# Substitutions in a nanobody against UPF0235 protein SAMN02745702_02688

This site asks a binder to cover greasy side chains while accommodating the acids and bases around them. It lies on UPF0235 protein SAMN02745702_02688 from Desulfovibrionaceae and spans several strands, adjoining loops and a lysine-bearing helix. All structures and effects on binding here are computational predictions, and none has been measured.

Target sequence: MPLPEYAKQHDSEHWTLDVWVQPGAKKSQVEGLHDGCLKIRLMAPAVENKANKALVAFIAKELSLKKNKVQIFRGEKNRRKTVMVEAGAEPSWPV

Starting nanobody, which is the first lead: QVQLQESGGGLVQPGGSLRLSCAASGDFLRLPAVGWYRQAPGHQRELVAVKNVPDPDEYTESVKGRFTISRDNARKMVYLQMNSLKPEDTAVYYCNAVSRRLLDDGIKEYEYWGQGTQVTVSS

This is the structural model for those sequences.
């Protein structure tokens, strides 16, 4: 299967996802694609660091990875973020 | 917590080759940037090469085509293959790595350095 538009593999253990994040939701969920990014609504306050921590936890859960395998690489202060994940096999992409 | 230890330095004639190795301890896969810097006497420490993930690798102009950086995630190793060495490559070479952590007050970058290994290119 080809990778989703939002995902890239960089080496055997490193993958990135481009995400579009909207905090302040009643529940955290994937909402499809937005401008080539994986759109995610987060149940977290619109407070930068809390939303970022919730995003890391949400992505780790969605991909069945430990949280320490997920990091925000770029876009810490922006809705559009690049998230890097460590996985020895291709993650199960949500869409 | 990452510790870096270089090896492979030495004395070599101009035109020769050396391969530097850097052994990392700790969480190597969380290092989006690993690389090599060098410092000659009387000069500031300068970038030589960086193996980046996800960004492209970087080389200082004077080593392009002669040096190759590589990374072995399974062995937690960073290598610098140095070919066509010149006297101006003489320096202490330092392994370097950058990690990023999401803390309560934001993402912080941490730098780690090895102790250095001497490379001397001389007749």
């Amino acid at each position: 299967m080809p990778l989703p538009e939002y995902a890239k593999q960089h080496d055997s253990e490193h993958w990135t996802l481009d995400v579009w994040v909207q905090p302040g939701a009643k529940k955290s969920q994937v909402e499809g694609l937005h401008d080539g990014c994986l759109k995610i609504r987060l149940m977290a306050p619109a407070v930068e660091n809390k939303a970022n921590k919730a995003l890391v936890a949400f992505i780790a859960k969605e991909l069945s990875l430990k949280k320490n395998k997920v990091q925000i690489f770029r876009g810490e202060k922006n809705r559009r973020k690049t998230v890097m994940v460590e996985a020895g096999a291709e993650p199960s992409w949500p869409v | 917590q990452v510790q870096l230890q270089e090896s492979g330095g030495g004395l070599v004639q101009p035109g020769g080759s050396l391969r530097l190795s850097c052994a990392a301890s700790g969480d190597f896969l969380r290092l989006p940037a690993v690389g090599w810097y060098r410092q000659a006497p009387g000069h500031q420490r300068e970038l030589v090469a960086v193996k980046n993930v996800p960004d492209p690798d970087e080389y200082t102009e004077s080593v392009k085509g002669r040096f190759t950086i590589s990374r072995d995630n399974a062995r937690k190793m960073v290598y610098l293959q140095m070919n066509s060495l010149k006297p101006e490559d003489t320096a202490v070479y330092y392994c370097n790595a950058v990690s990023r952590r999401l803390l309560d007050d934001g993402i912080k970058e941490y730098e780690y350095w090895g102790q250095g290994t001497q490379v001397t290119v001389s007749s």

Numbering runs sequentially along each chain rather than following an antibody scheme.

## 1. Positions 32 and 53

With tyrosine in place of Pro32 (CDR1) and isoleucine in place of Val53 (CDR2), the nanobody is predicted to bind more tightly. Tyr32 still rests on target Phe73, and Ile53 on target His10, His14 and Met84. Larger side chains may cover these partners more fully. This variant becomes the current lead.

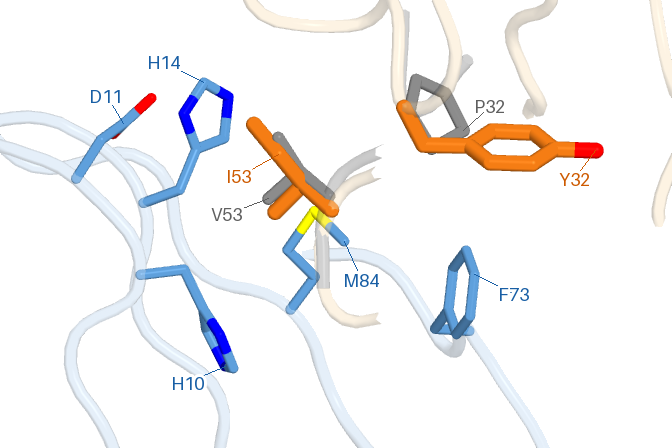
Tyr32 and Ile53 near target His10, His14, Phe73 and Met84, with old side chains gray, new ones orange and target residues blue. These views use one predicted model apiece and draw its polar contacts as dashes; only those that persist from model to model count as bonds in the text.

## 2. Positions 52 and 54

The interface with isoleucine in place of Asn52 and valine in place of Pro54, both in CDR2, is predicted to be more stable. Binder Asn52 has no consistent partner, whereas Ile52 reaches target Phe73, plausibly burying more of its ring. Val54 retains target His10 and Phe73 but leaves Thr16. Both substitutions carry forward.

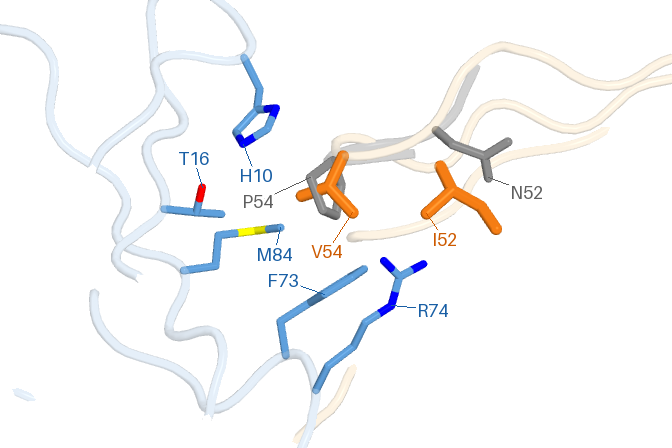
Val54 and Ile52 near target His10, Thr16 and Phe73.

## 3. Positions 32, 54 and 103

Alanine in place of Tyr32, glutamate in place of Val54 and asparagine in place of Leu103 (CDR3) make a heavy loser for predicted binding. The variant cannot be placed reliably on the target, so its contacts are unknown. Removing a ring and adding a charge beside target Phe73 are both plausible causes. The original Leu103 only grazes the target.

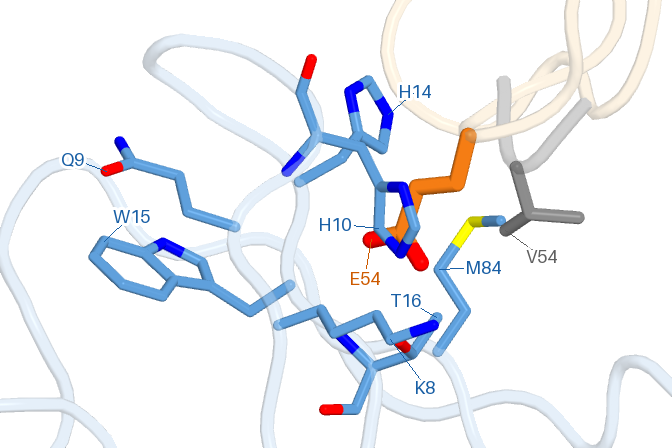
Glu54 near target His10, Thr16 and Met84, with the variant laid onto the earlier design's pose.

## 4. Positions 98, 104 and 106

Built into CDR3 of the current lead, arginine in place of Val98, glycine in place of Asp104 and arginine in place of Gly106 tighten predicted binding. Position 104 gives up its salt bridge to target Lys53, and both 104 and 106 lose backbone hydrogen bonds to target Asn49.

In exchange, Arg106 pairs with target Glu76, while binder Asp105 settles against target Asn49 and Lys50 and hydrogen-bonds to the Lys53 backbone. Glycine's flexibility may permit this rearrangement. Neither residue at 98 has a steady partner. All three substitutions join the current lead.

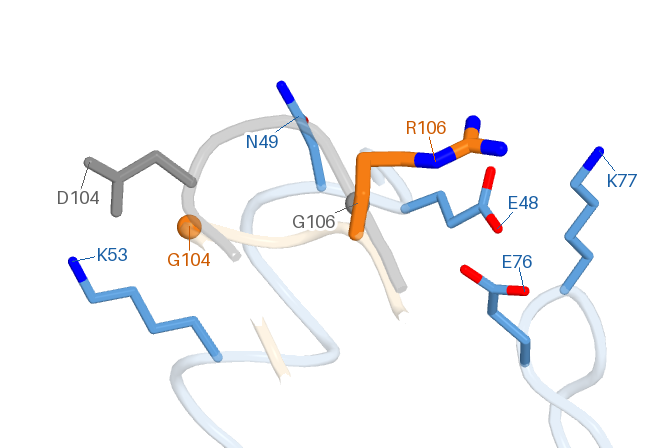
Arg106 and Gly104 near target Asn49, Lys53 and Glu76.

## 5. Positions 30, 52 and 100

With tyrosine in place of Arg30, alanine in place of Ile52 and asparagine in place of Arg100, the modelled interface is less stable. Tyr30 reaches target Gln71 and adds backbone hydrogen bonds. However, Ala52 loses target Phe73, and Asn100 merely brushes the strand where arginine covers Phe73 and bonds to the Ile72 and Phe73 backbone. Both replacements are probably too short.

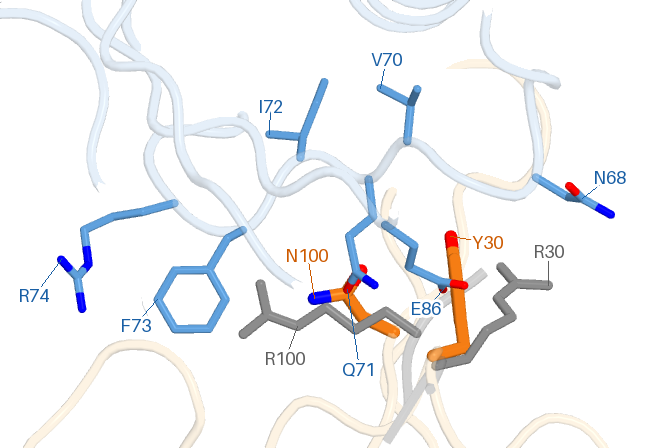
Tyr30 and Asn100 near target Gln71, Ile72, Phe73 and Glu86.

## 6. Positions 54, 102 and 105

Leucine in place of Val54, methionine in place of Leu102 and serine in place of Asp105 rate as a major predicted loss. Leu54 adds target Thr16, but Met102 trades target Lys53 and Val56 for Ile72, and Ser105 lacks the bond to the Lys53 backbone. Binder Ile52 also leaves target Phe73, and the salt bridge and backbone bond to target Glu76 disappear, suggesting a broad shift in fit.

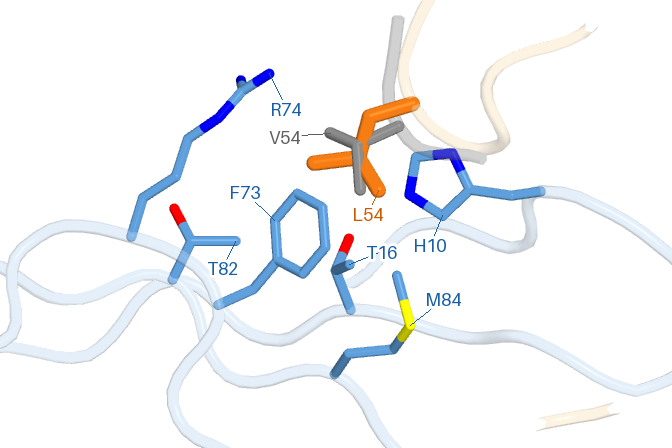
Leu54 near target His10, Thr16 and Phe73.

## 7. Positions 29 and 32

Threonine in place of Leu29 and isoleucine in place of Tyr32 sharply loosen predicted binding. Thr29 hydrogen-bonds to target Glu86 but no longer lies against it or His14. Ile32 still touches target Phe73, yet binder Ile52 loses that ring and Asp105 loses part of its hold on the helix. Bulk in CDR1 may help seat the other loops.

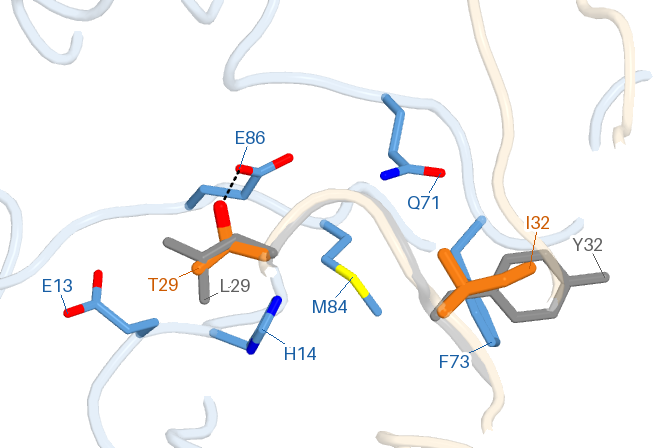
Thr29 and Ile32 near target Glu13, His14, Phe73 and Glu86.

## 8. Positions 102 and 106

The interface with tyrosine in place of Leu102 and lysine in place of Arg106 is expected to be less stable. Tyr102 keeps target Val56 but swaps target Asn52 and Lys53 for Ile72, and binder Asp105 slips from Lys50 and the Lys53 backbone. Lys106 misses target Glu76 despite retaining the charge. The rigid ring may fit the helix less well than leucine.

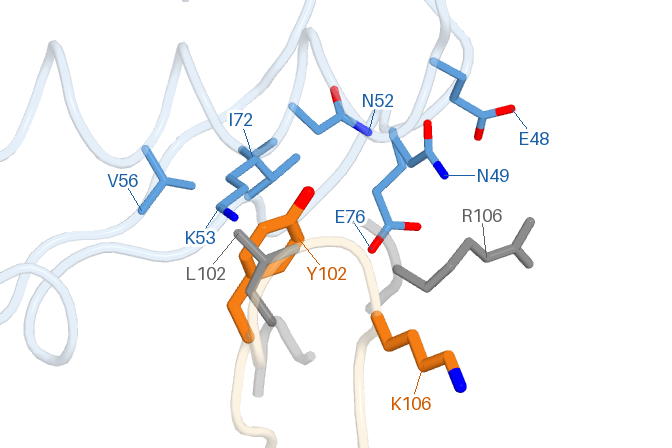
Tyr102 and Lys106 near target Lys53, Val56, Ile72 and Glu76.

## 9. Positions 104 and 107

Asparagine in place of Gly104 and aspartate in place of Ile107 come out as a loser for computed binding. Asn104 finds no lasting partner. Ile107 lies against target Ile72 and Glu76 and makes a backbone bond to the latter, whereas Asp107 just brings a probably repulsive charge near Glu76. Binder Asp105 gains a salt bridge to target Lys53, but Leu102 loses Lys53 and Val56.

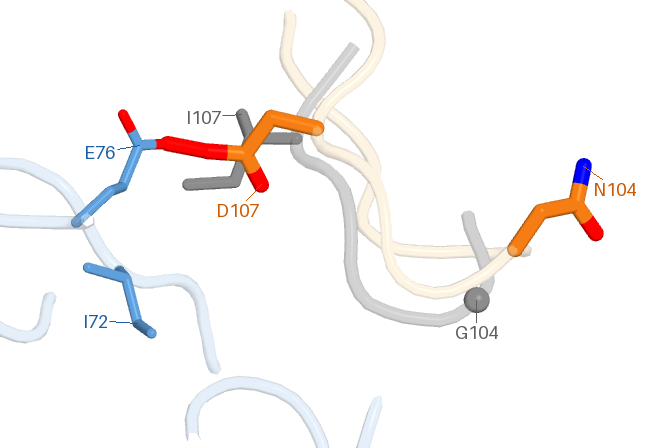
Asp107 and Asn104 with target Ile72 and Glu76.

## 10. Positions 55 and 102

Introduced into the current lead, asparagine in place of Asp55 and valine in place of Leu102 greatly weaken predicted binding. The salt bridge to target Arg74 becomes a hydrogen bond, and the shorter Val102 keeps only Lys53 of its helix partners. Other CDR3 bonds vanish too. Lost charge pairing and lost reach could each contribute.

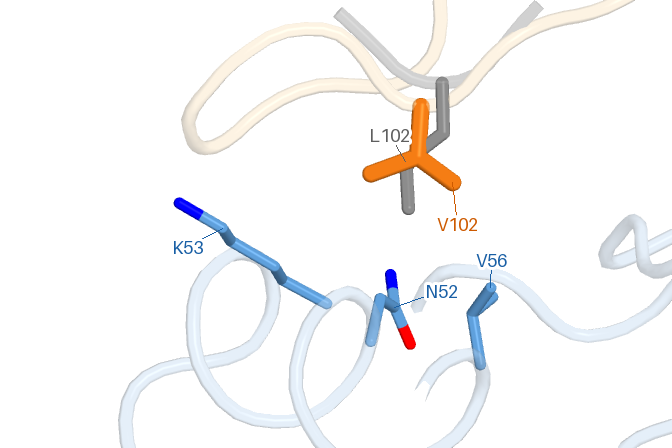
Val102 near target Asn52, Lys53 and Val56.

## 11. Positions 54 and 104

With isoleucine in place of Val54 and glutamine in place of Gly104, the interface is computed to be less stable. Ile54 adds target Arg74 to valine's partners, Gln104 makes no steady contact, and binder Arg106 separates from target Glu76. The contacts do not clearly explain the decline, though the loop may prefer glycine's freedom.

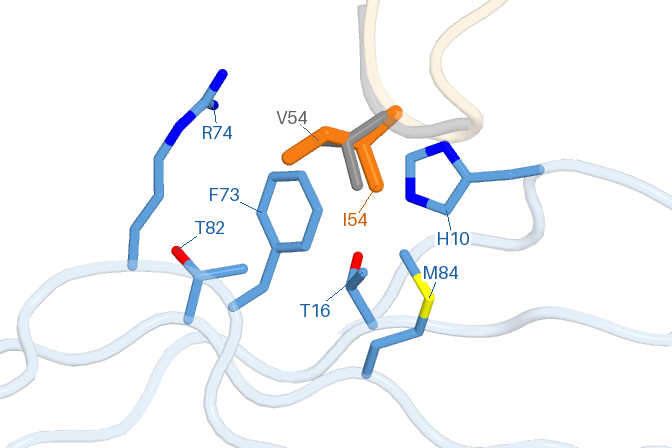
Ile54 near target His10, Phe73 and Arg74.

## 12. Positions 52, 100 and 105

Valine in place of Ile52, leucine in place of Arg100 and lysine in place of Asp105 amount to a large predicted loss. Val52 scarcely reaches target Phe73. Leu100 covers that ring, but its side chain cannot hydrogen-bond to the strand. Lys105 keeps only target Lys50, placing a positive charge by a helix that already carries lysines.

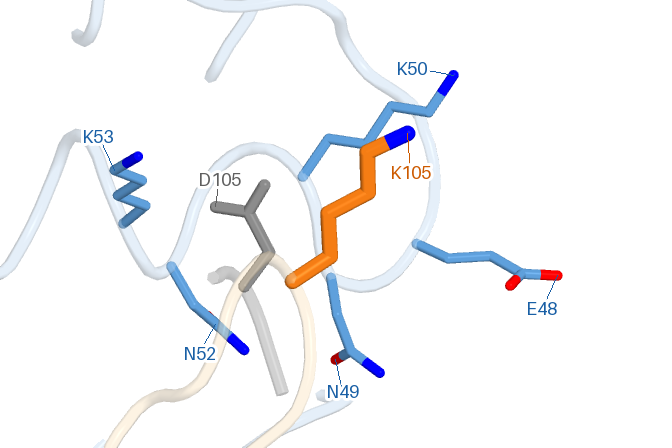
Lys105 near target Asn49, Lys50 and Lys53.

## 13. Positions 102 and 105

Valine in place of Leu102 and threonine in place of Asp105 loosen modelled binding severely. Val102 has no steady partner here, and Thr105 retains only target Asn49. Binder Arg106 and Ile107 also lose their bonds to target Glu76. CDR3 appears to have let go of much of the helix.

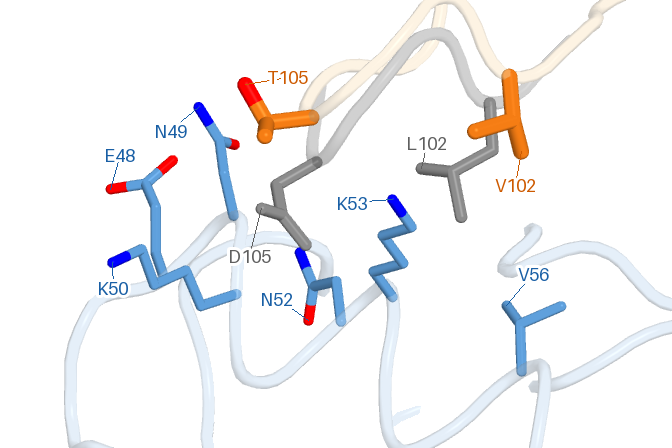
Thr105 and Val102 near target Asn49, Lys50, Lys53 and Val56.

## 14. Positions 27 and 53

The interface with glutamate in place of Asp27 and valine in place of Ile53 is predicted to be about as stable as before. Glu27 avoids aspartate's close approach to the like-charged target Glu86, and Val53 keeps isoleucine's partners. The salt bridge from binder Arg106 to target Glu76 disappears, so it may be dispensable. The current lead stays unchanged.

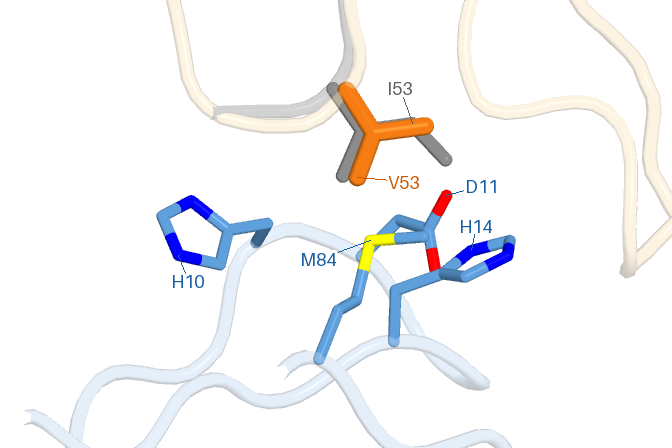
Val53 near target His10, His14 and Met84.

## 15. Positions 102 and 105

Glycine in place of Leu102 and threonine in place of Asp105 count as a steep loss for predicted binding. Gly102 has no side chain to offer the helix, and Thr105 only skims target Glu48 and Asn49. Binder Ile52, Arg100 and Arg106 lose contacts as well, suggesting that the helix contacts steady the wider interface.

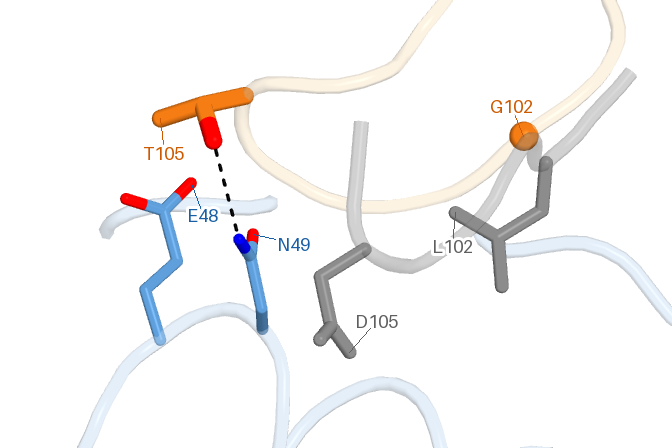
Thr105 and Gly102 with target Glu48 and Asn49, with the old binder laid onto the new pose.

## 16. Positions 29 and 32

In the current lead, valine in place of Leu29 and phenylalanine in place of Tyr32 weaken predicted binding. Both keep their predecessors' partners, so local contacts do not explain the result. Binder Arg30 does approach the like-charged target Lys69, and Arg100, Leu102 and Asp105 each lose a contact, hinting at a changed seating.

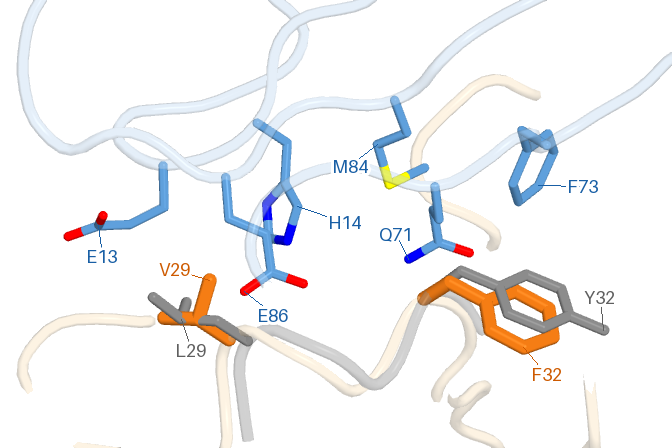
Val29 and Phe32 near target Glu13, His14, Phe73 and Glu86.

## The best design

Variant 4 is the best overall, with a confidently modelled interface and far better predicted binding than the starting nanobody. It carries Tyr32, Ile52, Ile53, Val54, Arg98, Gly104 and Arg106.

Final sequence: QVQLQESGGGLVQPGGSLRLSCAASGDFLRLYAVGWYRQAPGHQRELVAVKIIVDPDEYTESVKGRFTISRDNARKMVYLQMNSLKPEDTAVYYCNARSRRLLGDRIKEYEYWGQGTQVTVSS

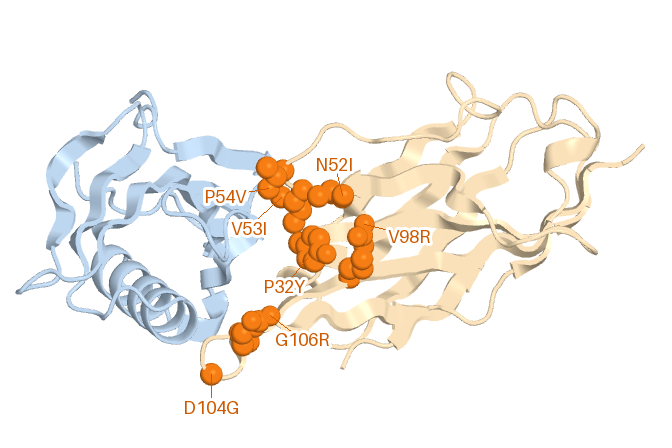
The final complex, with the target pale blue, the binder pale orange and side chains that differ from the start as orange spheres.

## What this target wants

Every variant changes several residues, so preferences at single positions are inferences. The predictions favor surrounding target Phe73 with binder Tyr32, Ile52, Val54 and Arg100, whose long side chain also hydrogen-bonds to the strand backbone. Beside this cluster, they favor leucine at 29 against target His14, isoleucine or valine at 53 against Met84, and aspartate at 55 facing Arg74. Framework Asn73 supplies hydrogen bonds to target Asp11 and Glu13 and remains untested.

In CDR3, they favor Leu102 and Asp105 on the helix, a flexible glycine at 104, and nonpolar Ile107 against target Ile72. Arg106 can pair with target Glu76, though that looks less essential.

The predictions argue against shrinking positions 29, 32, 52 or 100, enlarging Val54, and replacing Leu102 or Asp105, even with similar residues. They also disfavor acids at 54 or 107 and lysine at 105.